An antibody Fv against a Streptomyces NO VEIN domain protein

The target was a Protein NO VEIN C-terminal domain-containing protein from Streptomyces, and the sequence used may represent a single domain of it.

Target sequence: MHRLAGAQPGDDRLGYDFLIHDGDATYLYEVKASIGNSGEFDLGASEVRRASHLKLDETYFIVYVSHVFDRSRRAITVLPNPFAEPELAGYQLISTQMRLRFNLD

The site lay mainly on beta strands, whose nonpolar side chains included Phe18, Ile20, Phe61, Val63, Val65, Ile76 and Val78. Around them were Tyr27 and Tyr29, the acidic Asp22 and Asp24, a loop bearing Arg71 and Arg74, and a helix bearing Leu88 and Ala89.

The binder was an antibody Fv, made of the variable domains of a heavy chain (HC) and a light chain (LC).

Starting sequences: VH: EVQLVQSGAEVKKPGSSVKVSCKASGGSLRSSLNSWVRQAPGQGLEWMGVILLLFDVADYAQKFQGRVTITADESTSTAYMELSSLRSEDTAVYYCARGDFLGPLFALDYWGQGTLVTVSS VL: NFMLTQPHSVSESPGKTVTISCTRSSGKIWIYFLQWYQQRPGSAPTTVIYRGKKRPSGVPDRFSGSIDSSSNSASLTISGLKTEDEADYYCQSGDRIRLRFVFGGGTKLTVL

Predicted starting complex, target first:
């Protein structure tokens, strides 16, 4: 579910799940759920584009939900934008994928 | 506007339990960070735990793990905090405090009036 | 786990400026999760600063907040002190790991 009280819904092409306004500031939230608690997650192309190209008044958060199917262990971790404040979370890049294009013409 | 009204003061014996209620007028219980904070006489604010129904998550300060249970009833818009195995050092004013998960995260914008719990033999 | 350390008390004269510090013991302080509360005797706390520097409606602009990354600390500054500002002040931060709330020990402000 991508909609919450006071939030505007996101779109897969927009690179976030929720958008919230607070005065002039805009806060974008991307939710990543995991069966376990490895602390690993993927960012898709649209999330990477959005998080790396924010407007001046925008802030991007990642909400990591661990143990999504186990109520007794389920927990939330809120993480900074890896392209703006990566040192706050101690992010390590585990893997990447590239899609390349060249002109046939 | 959200208002939080707590249940009345209680006097308890050591070893018993107390359950304090917090009824909200307005706002969404489901998307709210429903926290409980206590304050012993002459002491500072001490966070006890939180429930967030949206993700079905509860979390507790380690000091209270195993003794505190926080629940909520959406149909009555009421959150509850139950503290068991009471000791004299649990004498305090207990506050419910609410933030909005989709607002200023971790900001507690609304506070109840407080419930004095006195634990004496 | 981390602690927020505040001075136990501060005092200053009416009309002057006071600054109350809040130092985070481990992990970097993050402005978006930092709040300041005012508590008068016999009352519940009220928010004076949220997200490190924003003021709720009704809070005078003589209240301001700031972050100093080099000292890993936050500050509440109250200028033009009034006797009504005499209260206990708490900083509070969310913990990024899990939904946890950490309060500072509190600072008693006396206006002489």
């Amino acid at each position: 579910m991508h909609r919450l009280a006071g939030a505007q819904p996101g779109d897969d092409r927009l690179g976030y799940d929720f958008l919230i306004h607070d005065g002039d500031a805009t806060y974008l939230y991307e939710v990543k759920a995991s069966i376990g608690n490895s602390g690993e997650f993927d960012l898709g192309a649209s999330e990477v584009r959005r998080a790396s190209h924010l407007k001046l008044d925008e802030t991007y958060f990642i909400v990591y939900v661990s143990h999504v199917f186990d109520r007794s262990r389920r927990a939330i971790t809120v993480l900074p934008n890896p392209f703006a404040e990566p040192e706050l979370a101690g992010y390590q890049l585990i893997s990447t994928q590239m899609r390349l294009r060249f002109n046939l013409d | 506007e959200v208002q939080l009204v707590q249940s009345g003061a209680e006097v308890k014996k050591p070893g018993s339990s107390v359950k304090v209620s917090c009824k909200a007028s307005g706002g969404s219980l489901r998307s709210s960070l429903n926290s409980w904070v206590r304050q012993a006489p002459g002491q500072g604010l001490e966070w006890m735990g939180v429930i967030l129904l949206l993700f079905d998550v509860a979390d507790y300060a380690q000091k209270f793990q195993g003794r505190v249970t926080i629940t909520a009833d959406e149909s009555t818009s009421t959150a509850y905090m139950e503290l068991s195995s009471l000791r004299s050092e649990d004498t305090a004013v207990y506050y419910c405090a609410r933030g909005d998960f989709l607002g200023p995260l971790f900001a507690l914008d609304y506070w109840g009036q407080g419930t004095l719990v006195t634990v004496s033999s | 786990n981390f602690m927020l350390t505040q001075p136990h008390s501060v005092s200053e004269s009416p009309g002057k400026t006071v600054t109350i510090s809040c130092t985070r013991s481990s992990g970097k302080i993050w402005i978006y999760f930092l709040q300041w509360y005012q508590q008068r005797p016999g009352s519940a706390p009220t928010t004076v600063i949220y997200r490190g520097k924003k003021r709720p409606s009704g809070v005078p602009d003589r209240f301001s907040g700031s972050i100093d990354s080099s000292s890993n600390s936050a500050s509440l500054t109250i200028s033009g002190l009034k006797t009504e500002d005499e209260a206990d002040y708490y900083c509070q931060s969310g913990d990024r790991i899990r939904l946890r709330f950490v309060f500072g020990g509190g600072t008693k402000l006396t206006v002489l």

Binder residues are marked HC or LC and numbered sequentially along each chain, while unmarked residues belong to the target. Each variant was made from the working design, the best one up to that point, and compared with it. All structures and binding outcomes described here were predicted by computation, and none was measured in an experiment.

1. Changing LC tyrosine 32 to leucine, in CDR-L1, weakened predicted binding. The tyrosine had rested against Tyr27, Thr59 and Phe61 on the target's strands. The variant could not be placed reliably on the target, leaving the leucine's contacts unknown. A broad, flat ring probably suited these partly aromatic surroundings better than a smaller, branched side chain. The tyrosine was kept.

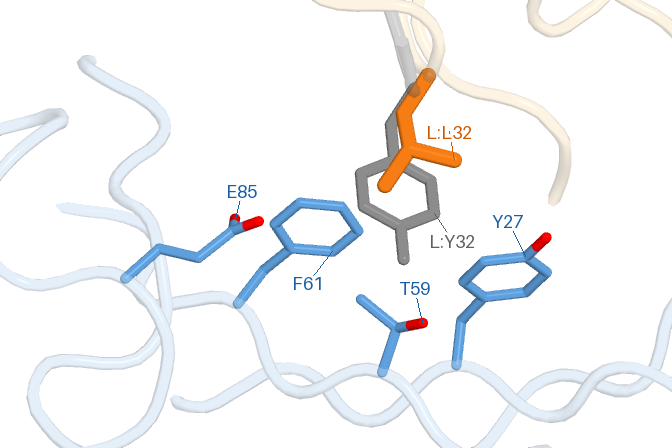
LC tyrosine 32 to leucine, with the old side chain in gray, the new one in orange, and target Tyr27, Thr59, Phe61 and Glu85 in blue. In every panel, a dashed line is a polar contact in that particular model; some don't hold up in repeat predictions, and the text doesn't count them.

2. Two CDR-H2 edits, HC leucine 52 to proline and HC leucine 54 to isoleucine, were together disfavored by the calculation. HC Leu52 had only grazed Ile76, and HC Leu54 had no lasting contact, so lost packing explained little. No dependable model of the new complex emerged. Proline restricts the backbone and may have distorted the loop, although its effect was not separated from that of the isoleucine.

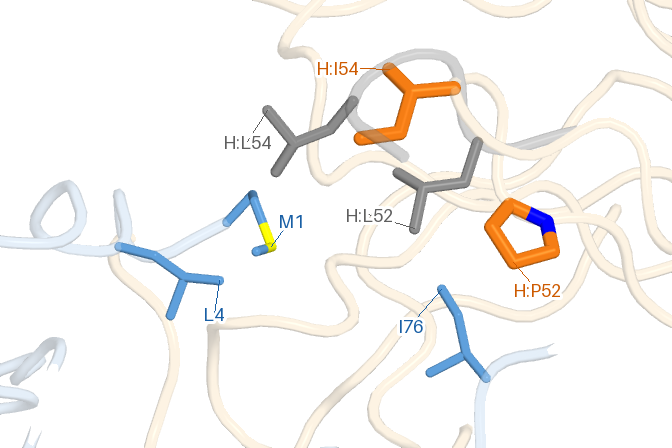
HC leucine 52 to proline and HC leucine 54 to isoleucine, with target Met1, Leu4 and Ile76.

3. The modelled interaction got weaker when HC leucine 102 to phenylalanine, in CDR-H3, was combined with LC arginine 96 to histidine, in CDR-L3. The leucine had lain against Leu4 and Ile20. The arginine had paired its backbone with that of Val78, and had both touched Leu88 and hydrogen-bonded to its backbone. Either rigid ring might have fitted poorly in place of a more adaptable chain, but the variant's position was too uncertain to tell.

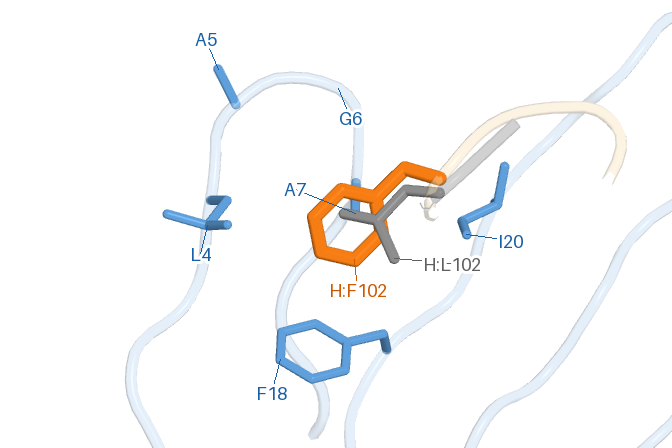
HC leucine 102 to phenylalanine, near target Leu4, Ala7, Phe18 and Ile20.

4. In CDR-L2, LC arginine 51 to methionine with LC lysine 54 to tyrosine was predicted to diminish binding. The arginine had formed a salt bridge with Asp22 and had met Tyr27 through packing and a hydrogen bond. The lysine had merely brushed Asp22, Ala25 and Tyr27. The edits removed positive charge beside an acidic part of the target, a plausible cost, though the new contacts could not be established.

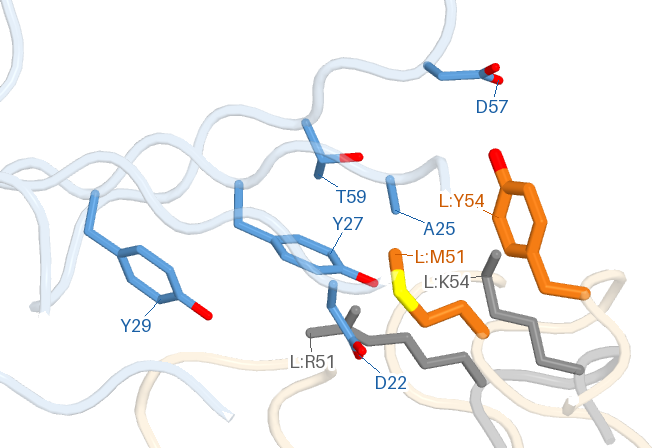
LC arginine 51 to methionine and LC lysine 54 to tyrosine, with target Asp22, Ala25, Tyr27 and Tyr29.

5. Predicted binding was weaker with HC serine 31 to aspartate, in CDR-H1, and LC arginine 51 to serine. HC Ser31 had made no persistent contact, and the variant gave no trustworthy binding geometry. A short, neutral serine would be unlikely to replace the arginine's links to Asp22 and Tyr27. This result and the preceding one both suggested a role for LC Arg51, but each involved a second edit.

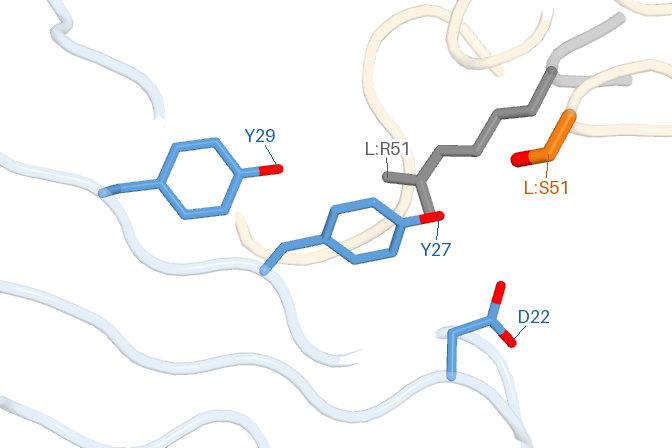
LC arginine 51 to serine, beside target Asp22, Tyr27 and Tyr29.

6. HC phenylalanine 55 to tyrosine, in CDR-H2, and HC leucine 102 to isoleucine were jointly disfavored by the calculation. The phenylalanine had sat on Val65 and Ile76 while its backbone bonded to Arg74, and the leucine had contacted Leu4 and Ile20. Burying a hydroxyl among nonpolar groups can be costly, as can moving a branch closer to the backbone. Without a reliable complex, both explanations remained conjecture. The starting sequence was still the working design.

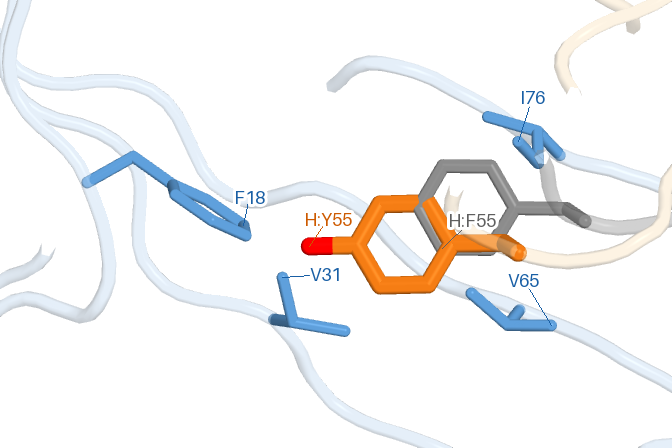
HC phenylalanine 55 to tyrosine, among target Phe18, Val31, Val65 and Ile76.

7. HC alanine 58 to tyrosine, in CDR-H2, together with LC lysine 54 to arginine was predicted to boost binding. The tyrosine reached Arg71, whereas the alanine had lacked a steady partner. The arginine replaced the lysine's glancing contacts with salt bridges to Asp22 and Asp24 and a hydrogen bond to the Asp22 backbone. Elsewhere, the backbone of LC Ile97 gained a bond to Thr77, while LC Arg51 lost its salt bridge to Asp22 and LC Arg98 its backbone pairing with Ile76. Either edit could have supplied the benefit, and both entered the working design.

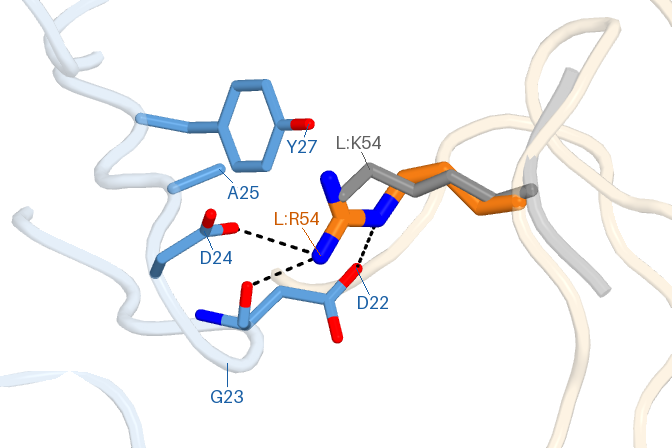
LC lysine 54 to arginine, with target Asp22, Asp24, Ala25 and Tyr27.

8. With HC tyrosine 58 to isoleucine and LC arginine 54 to lysine, the modelled interaction became weaker. Isoleucine did not maintain the contact with Arg71, perhaps because it lacked a ring to lay against that long side chain. Lysine kept the positive charge but lost the bonds to Asp22 and Asp24, only skimming Ala25 and Tyr27. The two positions had again changed together, so their shares were unresolved. Neither edit was adopted.

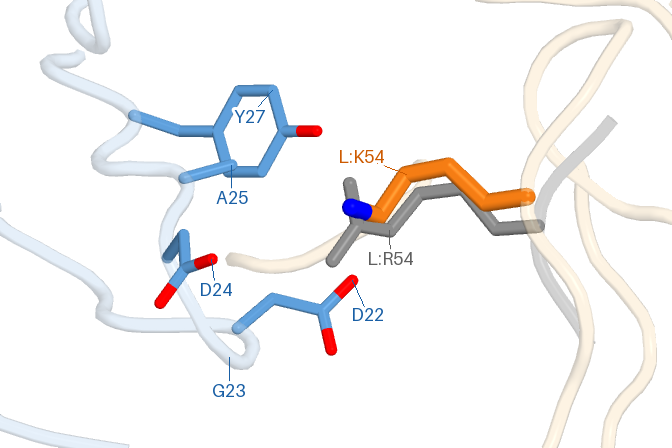
LC arginine 54 to lysine, near target Asp22, Asp24, Ala25 and Tyr27.

9. The single edit LC arginine 96 to methionine was favored by the calculation. Methionine preserved the backbone pairing with Val78 and gave up the hydrogen bond to the Leu88 backbone, settling against Leu79, Pro80, Leu88 and Ala89. A flexible, uncharged chain apparently suited this nonpolar patch between strand and helix better than a charged one. In addition, LC Trp30 picked up contact with Leu79, and LC Tyr32 formed a hydrogen bond to Thr59. The methionine was carried forward.

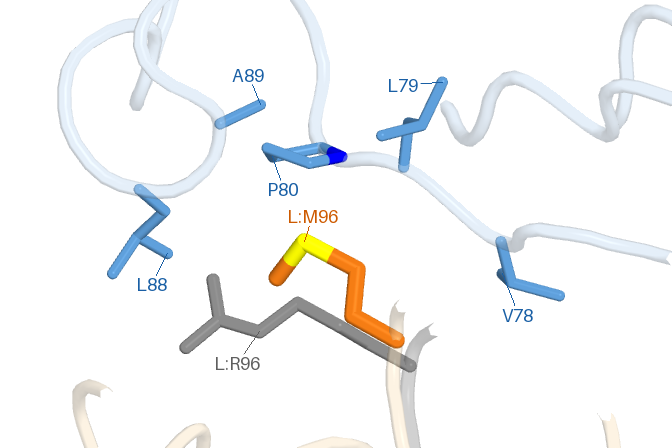
LC arginine 96 to methionine, with target Val78, Leu79, Pro80, Leu88 and Ala89.

10. Changing HC leucine 53 to proline, in CDR-H2, made predicted binding far weaker. The leucine had no consistent contact with the target, and the variant had no well-defined placement, so contacts offered no explanation. Proline lacks a backbone amide hydrogen and permits few conformations. It may therefore have disturbed the loop that presented HC Phe55, HC Asp56 and HC Val57 to the target around Arg74 and Ile76.

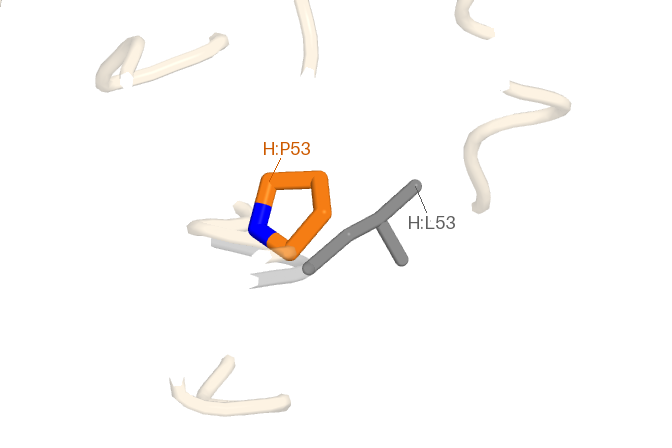
HC leucine 53 to proline, with no target residue near enough to be drawn.

11. HC leucine 102 to phenylalanine, now made alone, was strongly disfavored by the calculation. In this working design the leucine had nestled against Ala7, Phe18 and Ile20, but no credible arrangement was obtained for the phenylalanine variant. The CDR-H3 loop, in the context it then had, may have been unable to accommodate the larger ring. Leucine stayed.

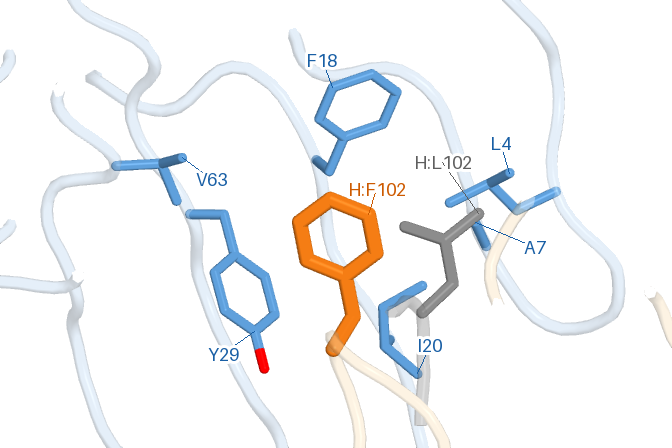
HC leucine 102 to phenylalanine, among target Ala7, Phe18, Ile20 and Tyr29.

12. The modelled interaction grew stronger with HC aspartate 109 to alanine, in CDR-H3, and LC isoleucine 97 to arginine, in CDR-L3. The alanine packed against Met1, which the aspartate had scarcely reached, and HC Phe101 gained contact with Phe18. The arginine kept the same backbone hydrogen bond to Thr77 as the isoleucine. Removing a carboxylate beside a methionine may have helped, but neither edit was tested alone. Both joined the working design.

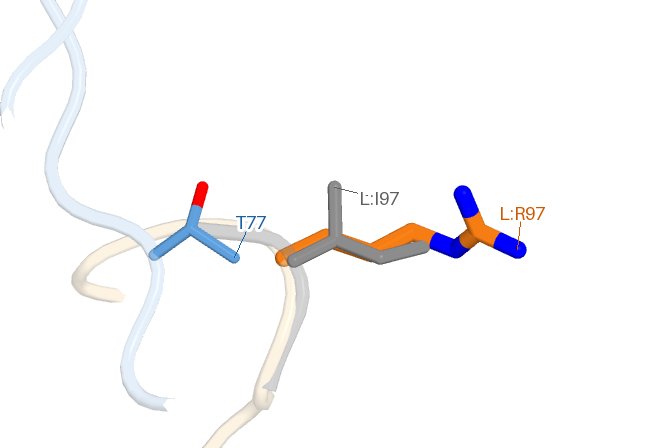
LC isoleucine 97 to arginine, beside target Thr77.

13. Within CDR-L3, LC methionine 96 to phenylalanine plus LC leucine 99 to valine was predicted to diminish binding greatly. The phenylalanine touched Leu88 but lost the methionine's packing with Leu79 and Pro80, along with the backbone pairing to Val78. The valine still met Ile76, as the leucine had. CDR-H3 contacts also shifted: HC Phe101 exchanged Phe18 for Ile76, and HC Leu102 gained contact with Ile20 and a backbone bond to Tyr29. A bulky ring prying CDR-L3 from the target strand was a reasonable interpretation, although the valine may have contributed. The pair was discarded.

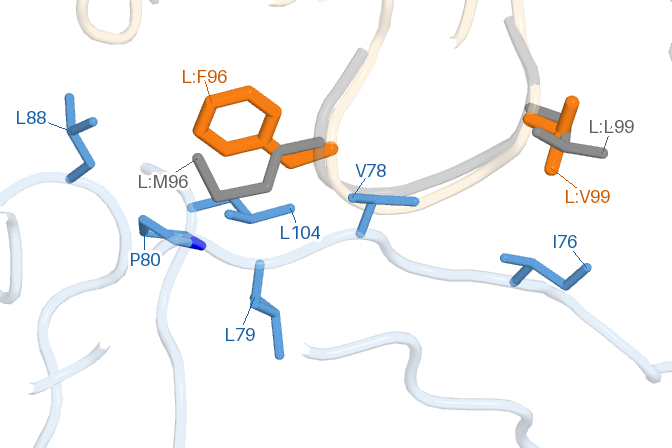
LC methionine 96 to phenylalanine and LC leucine 99 to valine, with target Ile76, Val78, Leu79, Pro80 and Leu88.

14. HC asparagine 34 to phenylalanine, in CDR-H1, and HC proline 104 to glycine, in CDR-H3, gave stronger predicted binding. Neither residue at HC position 34 engaged the target steadily, and the glycine gave up the proline's contact with Met1. The gains appeared nearby. HC Phe101 traded Phe18 for Val78, while HC Leu102 gained packing with Ile20 and a backbone hydrogen bond to Tyr29, replacing one from HC Gly103. Glycine may have let the loop settle differently, or the phenylalanine may have supported it from within the antibody. Both edits were retained.

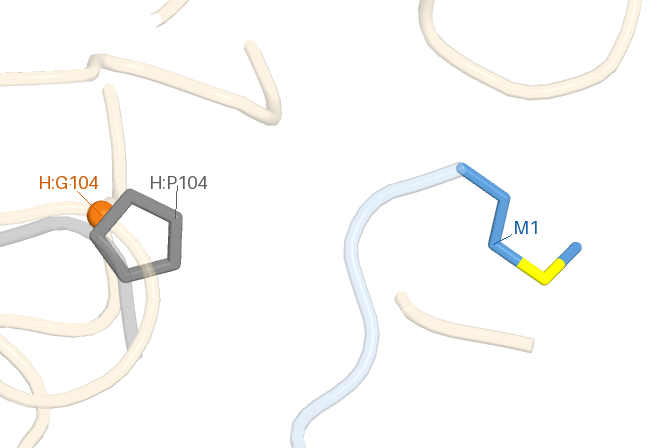
HC proline 104 to glycine, next to target Met1.

15. LC arginine 54 to lysine, this time on its own, left predicted binding about the same. Lysine lay against Asp22 without the arginine's salt bridges to Asp22 and Asp24 or its hydrogen bond. Those bonds evidently added little here, perhaps because water competes well for exposed charges. This hinted that HC Tyr58 had mattered more in variants 7 and 8, though the surrounding design had since changed. The working design kept its arginine.

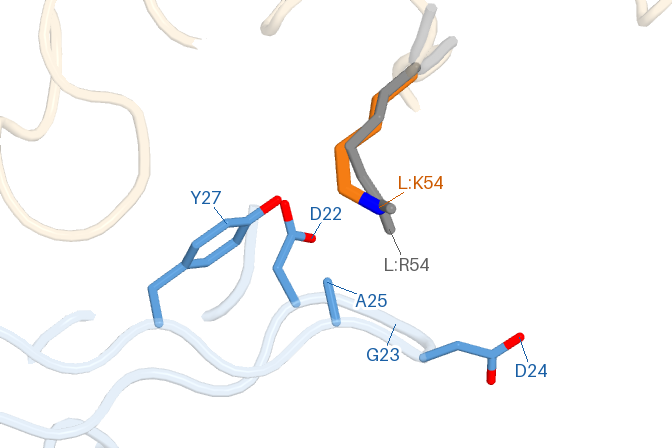
LC arginine 54 to lysine, alongside target Asp22, Gly23, Asp24, Ala25 and Tyr27.

16. When HC leucine 102 to phenylalanine was made again, the modelled interaction was essentially unchanged. The ring kept the leucine's contacts with Phe18 and Tyr29, including the backbone hydrogen bond to the latter, but lost Ile20. HC Leu52 gained contact with Ile76. The contrast with variant 11 suggested that the intervening edits, possibly the glycine at HC position 104, had made room for a larger residue. With no predicted advantage for the ring, leucine remained.

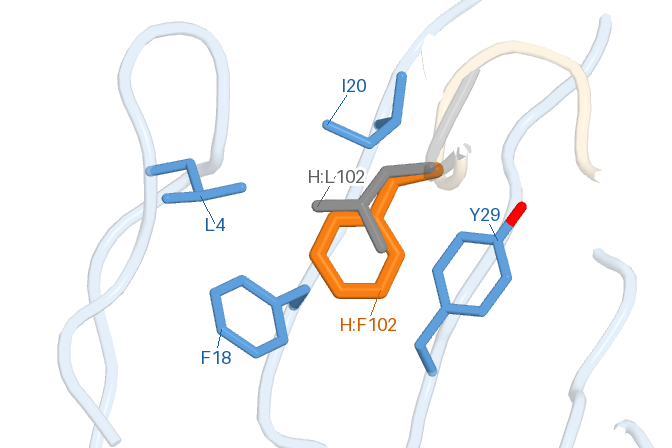
HC leucine 102 to phenylalanine, with target Leu4, Phe18, Ile20 and Tyr29.

17. LC arginine 97 to lysine was neither favored nor disfavored by the calculation. Both residues bonded to Thr77 through the backbone, as isoleucine had earlier. A main-chain contact would be expected to survive an exchange between two long, basic side chains. The edit was not carried forward.

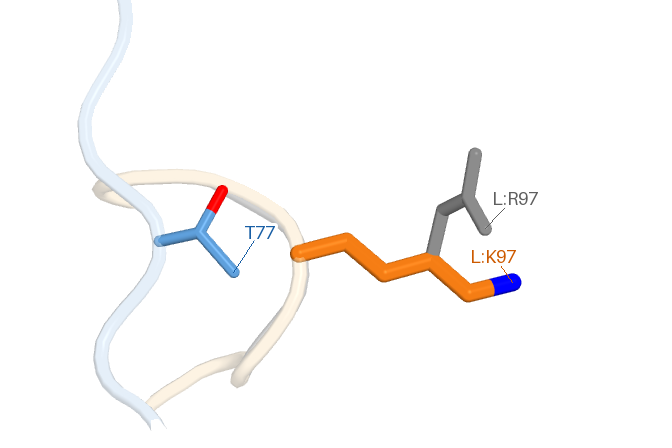
LC arginine 97 to lysine, beside target Thr77.

18. Predicted binding held about level after the edit LC arginine 54 to tyrosine. The bonds to Asp22 and Asp24 disappeared, and the tyrosine made only faint contact with Ala25 and Tyr27. Even the positive charge thus seemed dispensable in this setting. That made the loss of LC Arg51 the likelier cause of the result in variant 4, albeit in a different background. The working design was left as it was.

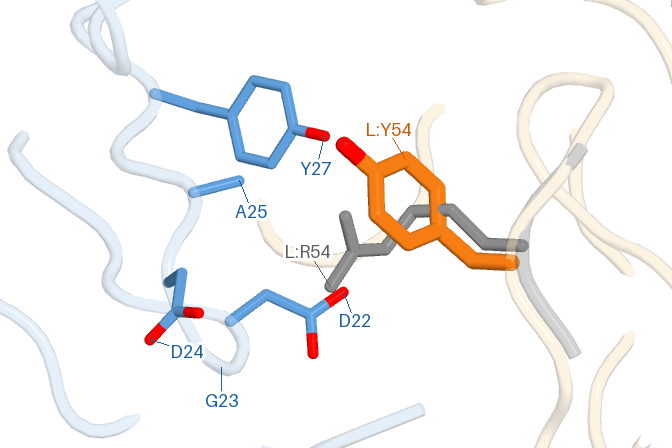
LC arginine 54 to tyrosine, near target Asp22, Asp24, Ala25 and Tyr27.

The best design overall was variant 14, which had a confidently modelled interface and far stronger predicted binding than the start. It carried HC asparagine 34 to phenylalanine, HC alanine 58 to tyrosine, HC proline 104 to glycine and HC aspartate 109 to alanine, together with LC lysine 54 to arginine, LC arginine 96 to methionine and LC isoleucine 97 to arginine.

Final sequences: VH: EVQLVQSGAEVKKPGSSVKVSCKASGGSLRSSLFSWVRQAPGQGLEWMGVILLLFDVYDYAQKFQGRVTITADESTSTAYMELSSLRSEDTAVYYCARGDFLGGLFALAYWGQGTLVTVSS VL: NFMLTQPHSVSESPGKTVTISCTRSSGKIWIYFLQWYQQRPGSAPTTVIYRGKRRPSGVPDRFSGSIDSSSNSASLTISGLKTEDEADYYCQSGDMRRLRFVFGGGTKLTVL

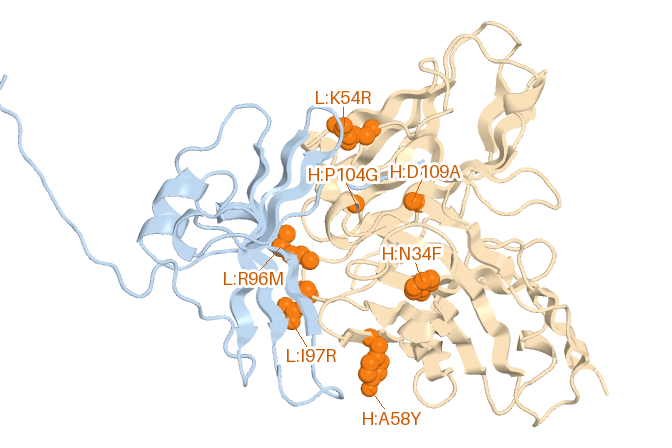
The whole final complex, with the target in pale blue, the binder in pale orange, and side chains that differ from the start as orange spheres.

Taken together, the predictions favored broad nonpolar coverage of the target's strands, secured by backbone hydrogen bonds. On the light chain, the clearest preferences were for flexible, nonpolar LC Met96 against Leu79, Pro80, Leu88 and Ala89, with its backbone paired to Val78, and for aromatic LC Tyr32 against Thr59 and Phe61. LC Trp30 covered the surface between Phe61 and Leu88 but was never varied. Paired edits gave more tentative support to the long, hydrogen-bonding LC Arg51 beside Tyr27.

On the heavy chain, the favored arrangement placed hydrophobic HC Phe55 on Val31, Val65 and Ile76, acidic HC Asp56 at Arg71 and Arg74, and aromatic HC Tyr58 against Arg71. CDR-H3 laid HC Phe101, HC Leu102, HC Leu105 and HC Phe106 across the strands. Small residues at HC positions 104 and 109 accompanied predicted gains, as did HC Phe34 and HC Tyr58, always as part of a pair of edits.

The calculations argued against proline at HC position 53 and a leucine in place of LC Tyr32. Less certainly, they also disfavored proline at HC position 52 and rigid rings at LC position 96. Phenylalanine at HC position 102 was at best neutral, and its cost depended on the rest of the design. In the best design, LC position 54 accepted lysine or tyrosine and LC position 97 accepted lysine, so the predictions allowed latitude there while favoring an intact nonpolar surface and the loop shapes that presented it.